A minibinder against segregation and condensation protein B

The site on segregation and condensation protein B from Cytophagales poses a problem of mixed chemistry. Its helices and loops carry hydrophobic side chains among charged ones, so a binder has to cover the greasy patches without stranding a charge away from water. This series compared mutants of a 93-residue minibinder, each built on the best design so far, the incumbent. Nobody measured binding; the structures and outcomes are all computed predictions.

The target sequence: MERIDIAIESLIFVSNEPVSVDEILTTLQETFEEEEISKEVIIENIERLIKKYKRKDYSFEVIKSGEGYSFLTKKETSQVVNTFLKNRSKKRLSRSALETLSIIAYKQPITKGEIEKIRGVGSDYAMKKLLNRGLVKMKGKSEAIGRPMLYGTTDQFLEYFGITTLRDLPSPKEFSEEDLGDGPDDVQTETTENP

The starting binder: SIKFNVNGFEIEVYYFEGIRLYNILEDDDGTPIFFAMDVKGELLAILSVEKMYARIYSFVEDKKYREKVQKKLVKFLKKKFGKGIKVKLINPQ

The predicted pose of the binder on its target:
Amino acid sequence: MERIDIAIESLIFVSNEPVSVDEILTTLQETFEEEEISKEVIIENIERLIKKYKRKDYSFEVIKSGEGYSFLTKKETSQVVNTFLKNRSKKRLSRSALETLSIIAYKQPITKGEIEKIRGVGSDYAMKKLLNRGLVKMKGKSEAIGRPMLYGTTDQFLEYFGITTLRDLPSPKEFSEEDLGDGPDDVQTETTENP
Amino acid sequence: SIKFNVNGFEIEVYYFEGIRLYNILEDDDGTPIFFAMDVKGELLAILSVEKMYARIYSFVEDKKYREKVQKKLVKFLKKKFGKGIKVKLINPQ
């Protein structure tokens, strides 16, 4: 195999989700059955890709997300990319629609009744707007009584929010305690006797 | 707080009294939505802030734990947006 570096890059590029070293290894072993491919070689190639795409010439970079790797646009392009995606997904949603969309994004597949239970208000108008804008789609019927329709997000939702799922966020183990913004509210108590 | 990039969008994370608050969507008019999660990554609540009004949509079923979480989230909102913010608690039914 002469071009394992291009193969690895291609797998990361084509995937809609972060790609793990294990997935890359499995794919390469199945594709190139006669060659010995190690995790160490894959990791070395990924490290070179990360370094390569850190150059300012590239608008995108390779990052580690959880246990996997993905291509993302760089932070300095976020504003222009967000503007572009918002324009394509139609203009700003009402706060009510954003609340409904956020609930669907996390709890999908979910019924309208379940959304209303969470929000405490009817969601017919918000749901209609989300469906019309292509941010939400029907995902079949629930097994619950009455077999209500289930809803979920569309690919246009990813363009509007810029996330696939909340599982794409760094795991709790990746946060350093020193990176936390707000410390504990309580300070160490001190006992003093006043004069 | 810390910031990171997911799919070209900036996400800001706050840690407050054992709760992680992810600011997923923010317009420049200061109207964010926060996803409040426990350390295991389970969703505790969604916080919707609009000017000086906020709604906390709770997902915690246990009443004692839910009320404990809600007190922390109200405290967070008042600390971040000012004591004058009005908060409505919306419990699961």

Grafting F9K onto the starting design greatly improved its predicted grip. With Phe9 on its second strand, the binder had no reliable placement. Lys9 hydrogen-bonded to the target's Asn82 and the backbone of Glu159, and lay against Tyr160, Phe161 and Gly162. Lysine probably suited this spot because it offers a hydrocarbon stem to the rings and a donor to the polar groups, whereas phenylalanine has no side-chain donor. This mutant became the incumbent.

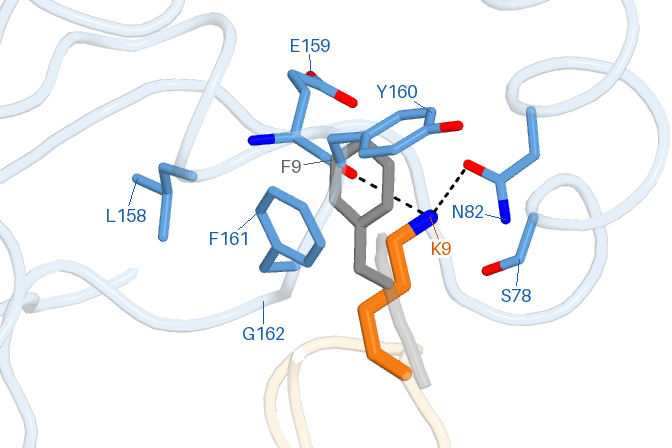
F9K, with the old side chain gray, the new one orange and target residues, including Asn82, Glu159, Tyr160 and Phe161, blue. Throughout, dashed lines are the polar contacts of just the one model drawn; the text counts only contacts that most of the models share.

The predicted verdict on S48T was sharply reduced binding. Ser48, on the binder's fifth strand, had hydrogen-bonded to the target's Glu99, but with threonine the complex could no longer be modelled with confidence. Threonine keeps the hydroxyl, so its extra methyl may have crowded the target helix or turned that hydroxyl away. Serine stayed.

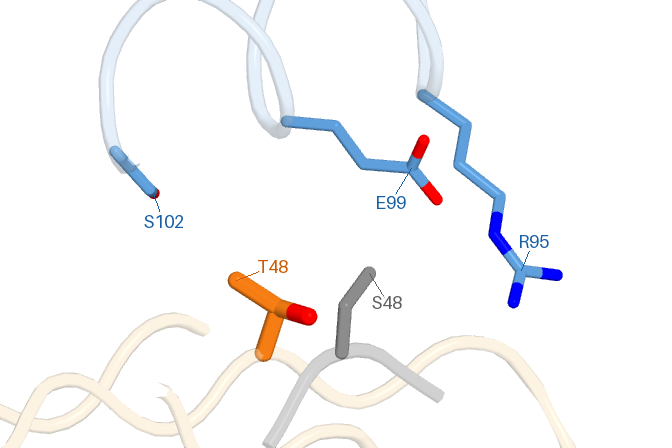
S48T beside target Arg95, Glu99 and Ser102.

Carrying R20Y, the binder formed a stronger predicted interaction than the incumbent. Arg20, on the third strand, had touched the target's Pro172; tyrosine kept that contact and reached Leu180, plausibly because a ring fits this nonpolar patch better than a charge. Binder Val13 and Tyr22 also gained contact with target Phe175, while binder Ile11 and Met37 left target Leu169. The edit was kept.

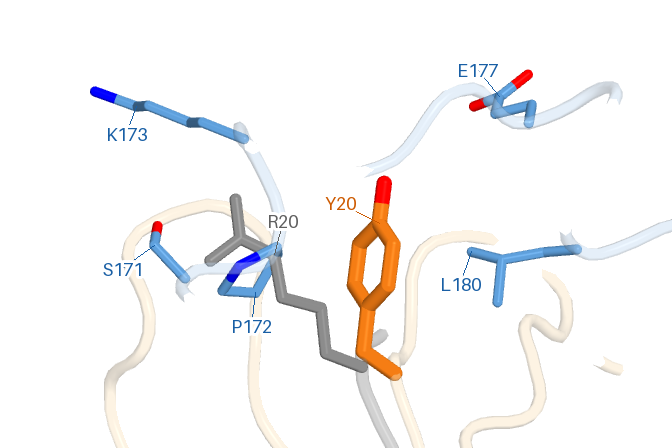
R20Y near target Pro172, Glu177 and Leu180.

With F4V+L25W, computed affinity increased. On the first strand, Val4 retained the phenylalanine's contact with target Phe175 but gave up Pro170. In a binder loop, Leu25 had met target Ser102 and Phe161, whereas Trp25 spread across Leu98, Tyr160 and Phe161. Broader hydrophobic coverage is a reasonable explanation, but neither edit was tested alone, so neither can take the credit. Both went forward.

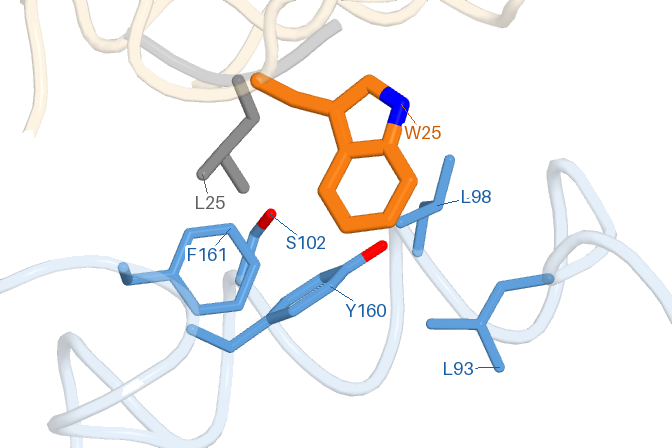
L25W among target Leu98, Ser102, Tyr160 and Phe161.

The binder carrying F59Y fell far short of the incumbent in predicted binding. Loop residue Phe59 had rested on target Tyr106 and Ile118, and tyrosine kept both while adding Lys107. Elsewhere, binder Ser48 lost a hydrogen bond to target Arg95. The new hydroxyl may have been partly buried without a partner, though the local contacts hardly explain so large a drop. Phe59 remained.

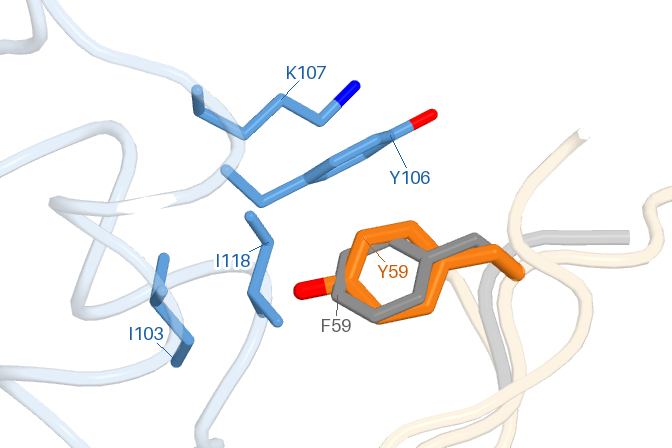
F59Y with target Ile103, Tyr106, Lys107 and Ile118.

Putting Y57I into the incumbent tightened its modelled grip. Tyr57, on the sixth strand, had hydrogen-bonded to target Glu99 and touched Ile118 and Arg119. Isoleucine sat against Glu99 and Ile118 without that bond. A compact, strand-favoring side chain may have fitted well enough to outweigh the loss. This mutant took over as incumbent.

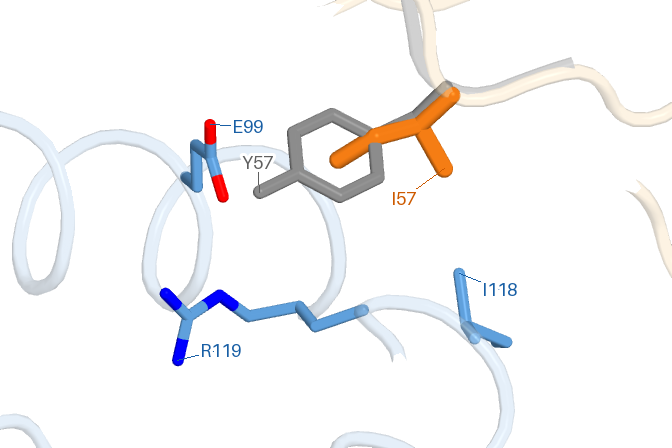
Y57I facing target Glu99, Ile118 and Arg119.

For W25F, the computed verdict was essentially unchanged binding. In the incumbent, Trp25 now leaned only on target Phe161, and phenylalanine reached both that ring and Leu98. Either aromatic side chain seemed able to cover the patch, and tryptophan was retained.

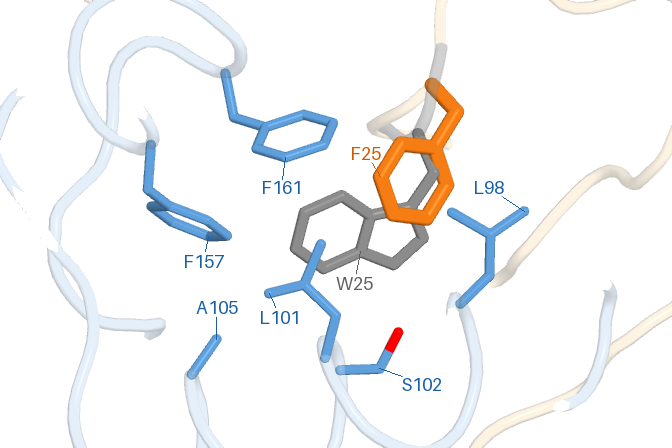
W25F near target Leu98, Ser102 and Phe161.

With Y14V, the binder's predicted interaction roughly matched the incumbent's. Tyr14, on the second strand, had lain against target Pro184, while valine only grazed Gly183 and Pro184. That ring contact apparently contributed little, and the incumbent stood.

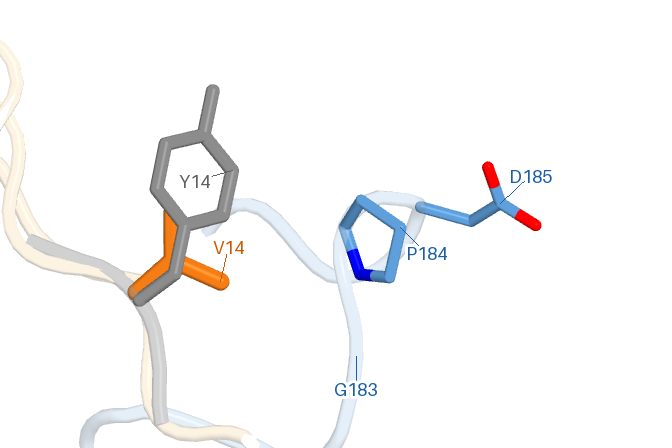
Y14V alongside target Gly183, Pro184 and Asp185.

Predicted affinity decreased with Y15L+F59L. On the second strand, Leu15 preserved the backbone hydrogen bond to target Gly183 but lost the tyrosine's hydrogen bond to Glu177 and its contact with Asp182. Leu59 merely brushed target Lys107, where phenylalanine had engaged Tyr106, Lys107 and Ile118. Removing either ring could account for the decline, and neither edit was kept.

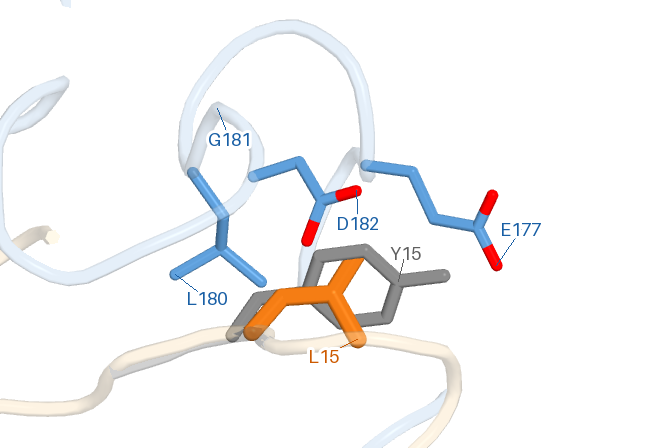
Y15L beside target Glu177, Leu180 and Asp182.

The I46R mutant was predicted to underperform the incumbent by a wide margin. Ile46, on the fifth strand, had nestled against target Ser102 and Ile103; with arginine, no dependable binding arrangement emerged. A long, charged side chain probably found neither room nor enough water against this helix. Isoleucine stayed.

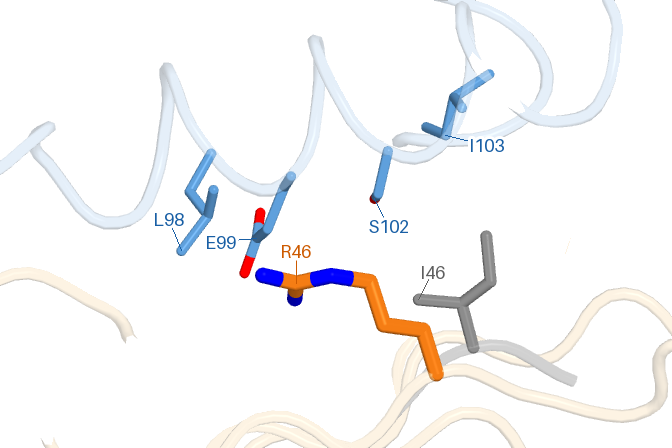
I46R with target Glu99, Ser102 and Ile103.

Introducing F35D greatly loosened the predicted grip. Phe35, on the fourth strand, had spanned target Ser102 and Leu166, whereas aspartate scarcely reached Leu166. The likely cost was lost nonpolar packing, compounded by a carboxylate in greasy surroundings. The edit was dropped.

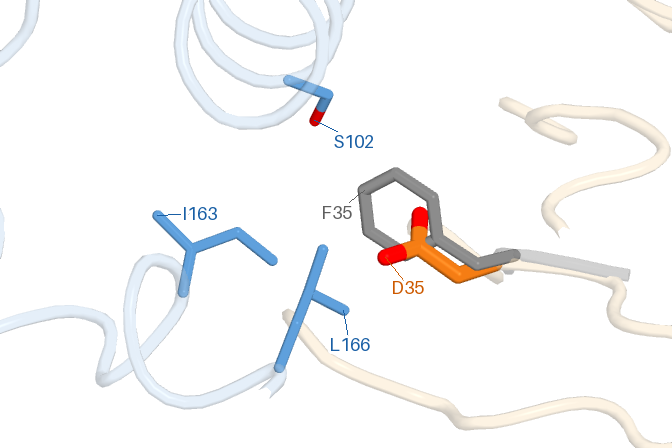
F35D near target Ser102, Ile163 and Leu166.

The verdict on E26A was little change in predicted binding. Loop residue Glu26 had hydrogen-bonded to the backbone of target Leu93, and alanine made no persistent contact. That bond was perhaps worth little because water could replace it. The incumbent was left as it was.

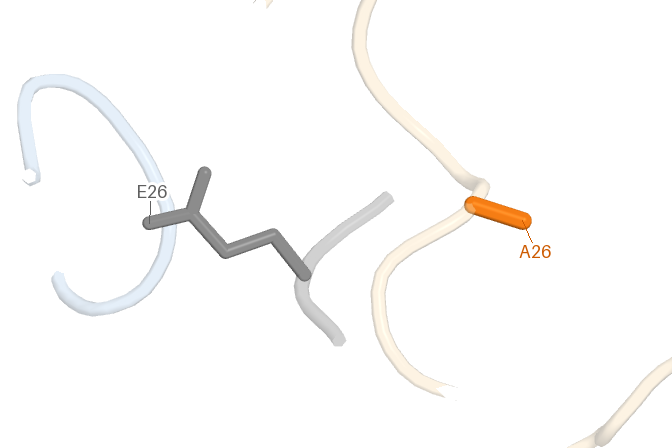
E26A, with the old binder laid onto the new pose and no target residue near enough to draw.

Carrying E50K+I90D, the binder formed a far weaker predicted interaction. Glu50, on the fifth strand, had made a salt bridge with target Arg95; lysine lost it and sat near the like charge of Arg92. On the seventh strand, Ile90 had only skimmed target Ile118, Arg119 and Gly120, and aspartate skimmed Arg119. Charge reversal is the more obvious suspect, but aspartate could also have unsettled its strand, and the pair does not separate these effects. Both were discarded.

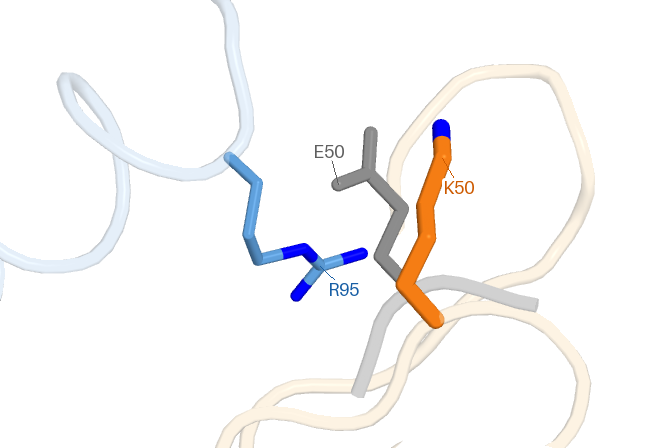
E50K next to target Arg95.

With N5W, computed affinity was about level with the incumbent's. Asn5, on the first strand, had touched target Lys75, and tryptophan did the same. The larger surface found no additional partner, and the edit was not adopted.

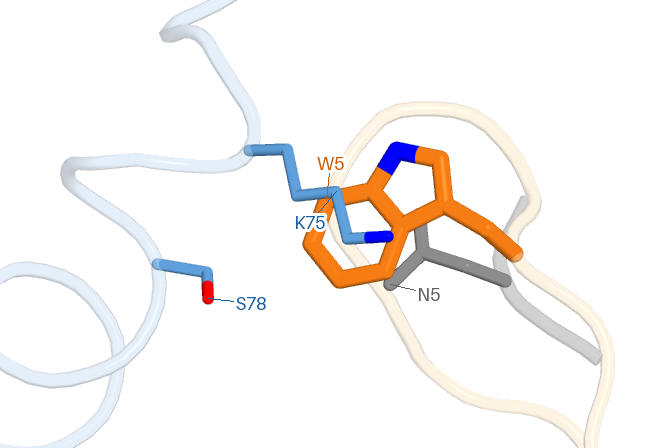
N5W near target Lys75 and Ser78.

The binder bearing N5D approximately matched the incumbent in predicted binding. Aspartate added a salt bridge to the existing contact with target Lys75, but the attraction may have been offset by the cost of shedding water. Asn5 stayed.

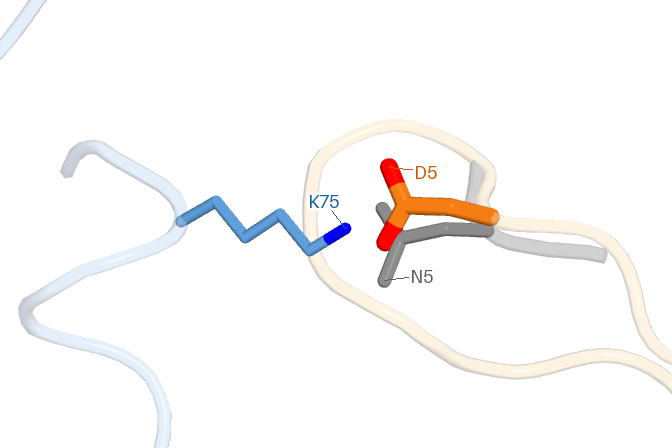
N5D beside target Lys75.

Grafting N5E onto the incumbent left its modelled grip much the same. Glutamate also formed a salt bridge with target Lys75, where asparagine had simply made contact, and it was not kept. Neither bulk nor negative charge had mattered here, which suggests a tolerant position at the rim.

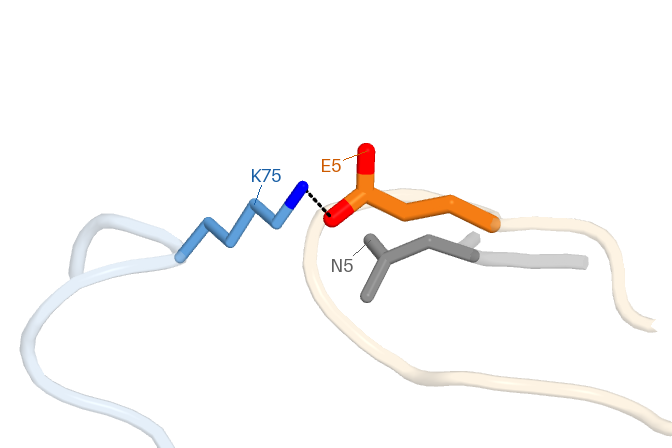
N5E beside target Lys75.

The best design overall carried F4V+F9K+R20Y+L25W+Y57I. It ranked far above the start in predicted binding, with a confidently modelled interface.

Its sequence: SIKVNVNGKEIEVYYFEGIYLYNIWEDDDGTPIFFAMDVKGELLAILSVEKMYARIISFVEDKKYREKVQKKLVKFLKKKFGKGIKVKLINPQ

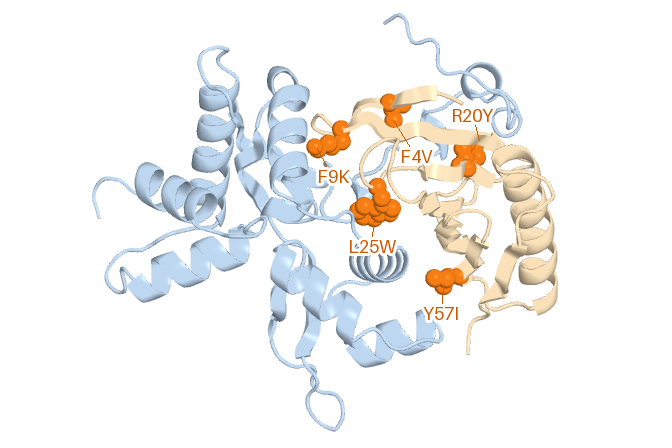
The whole final complex, with the target pale blue, the binder pale orange and side chains that differ from the start as orange spheres.

Against this target, the predictions favor a lysine at binder position 9, donating hydrogen bonds to target Asn82 and the Glu159 backbone. They favor a closely fitted hydrophobic face, with binder Phe35, Ile46, Ile57 and Phe59 covering target Ser102, Ile103, Tyr106, Ile118 and Leu166, and a small serine at 48 beside target Glu99. Tyrosine at 20 suits target Pro172 and Leu180, and either tryptophan or phenylalanine at 25 suits target Phe161. On the less direct evidence of paired edits, they also favor keeping binder Tyr15 near target Glu177 and binder Glu50 opposite target Arg95.

Binder positions 5, 14 and 26 tolerated the replacements tried, even when a salt bridge or hydrogen bond came or went. What the predictions disfavor is charge at 35 or 46, probably a positive charge at 50, and even small additions where the fit appears close, such as a methyl at 48 or a hydroxyl at 59.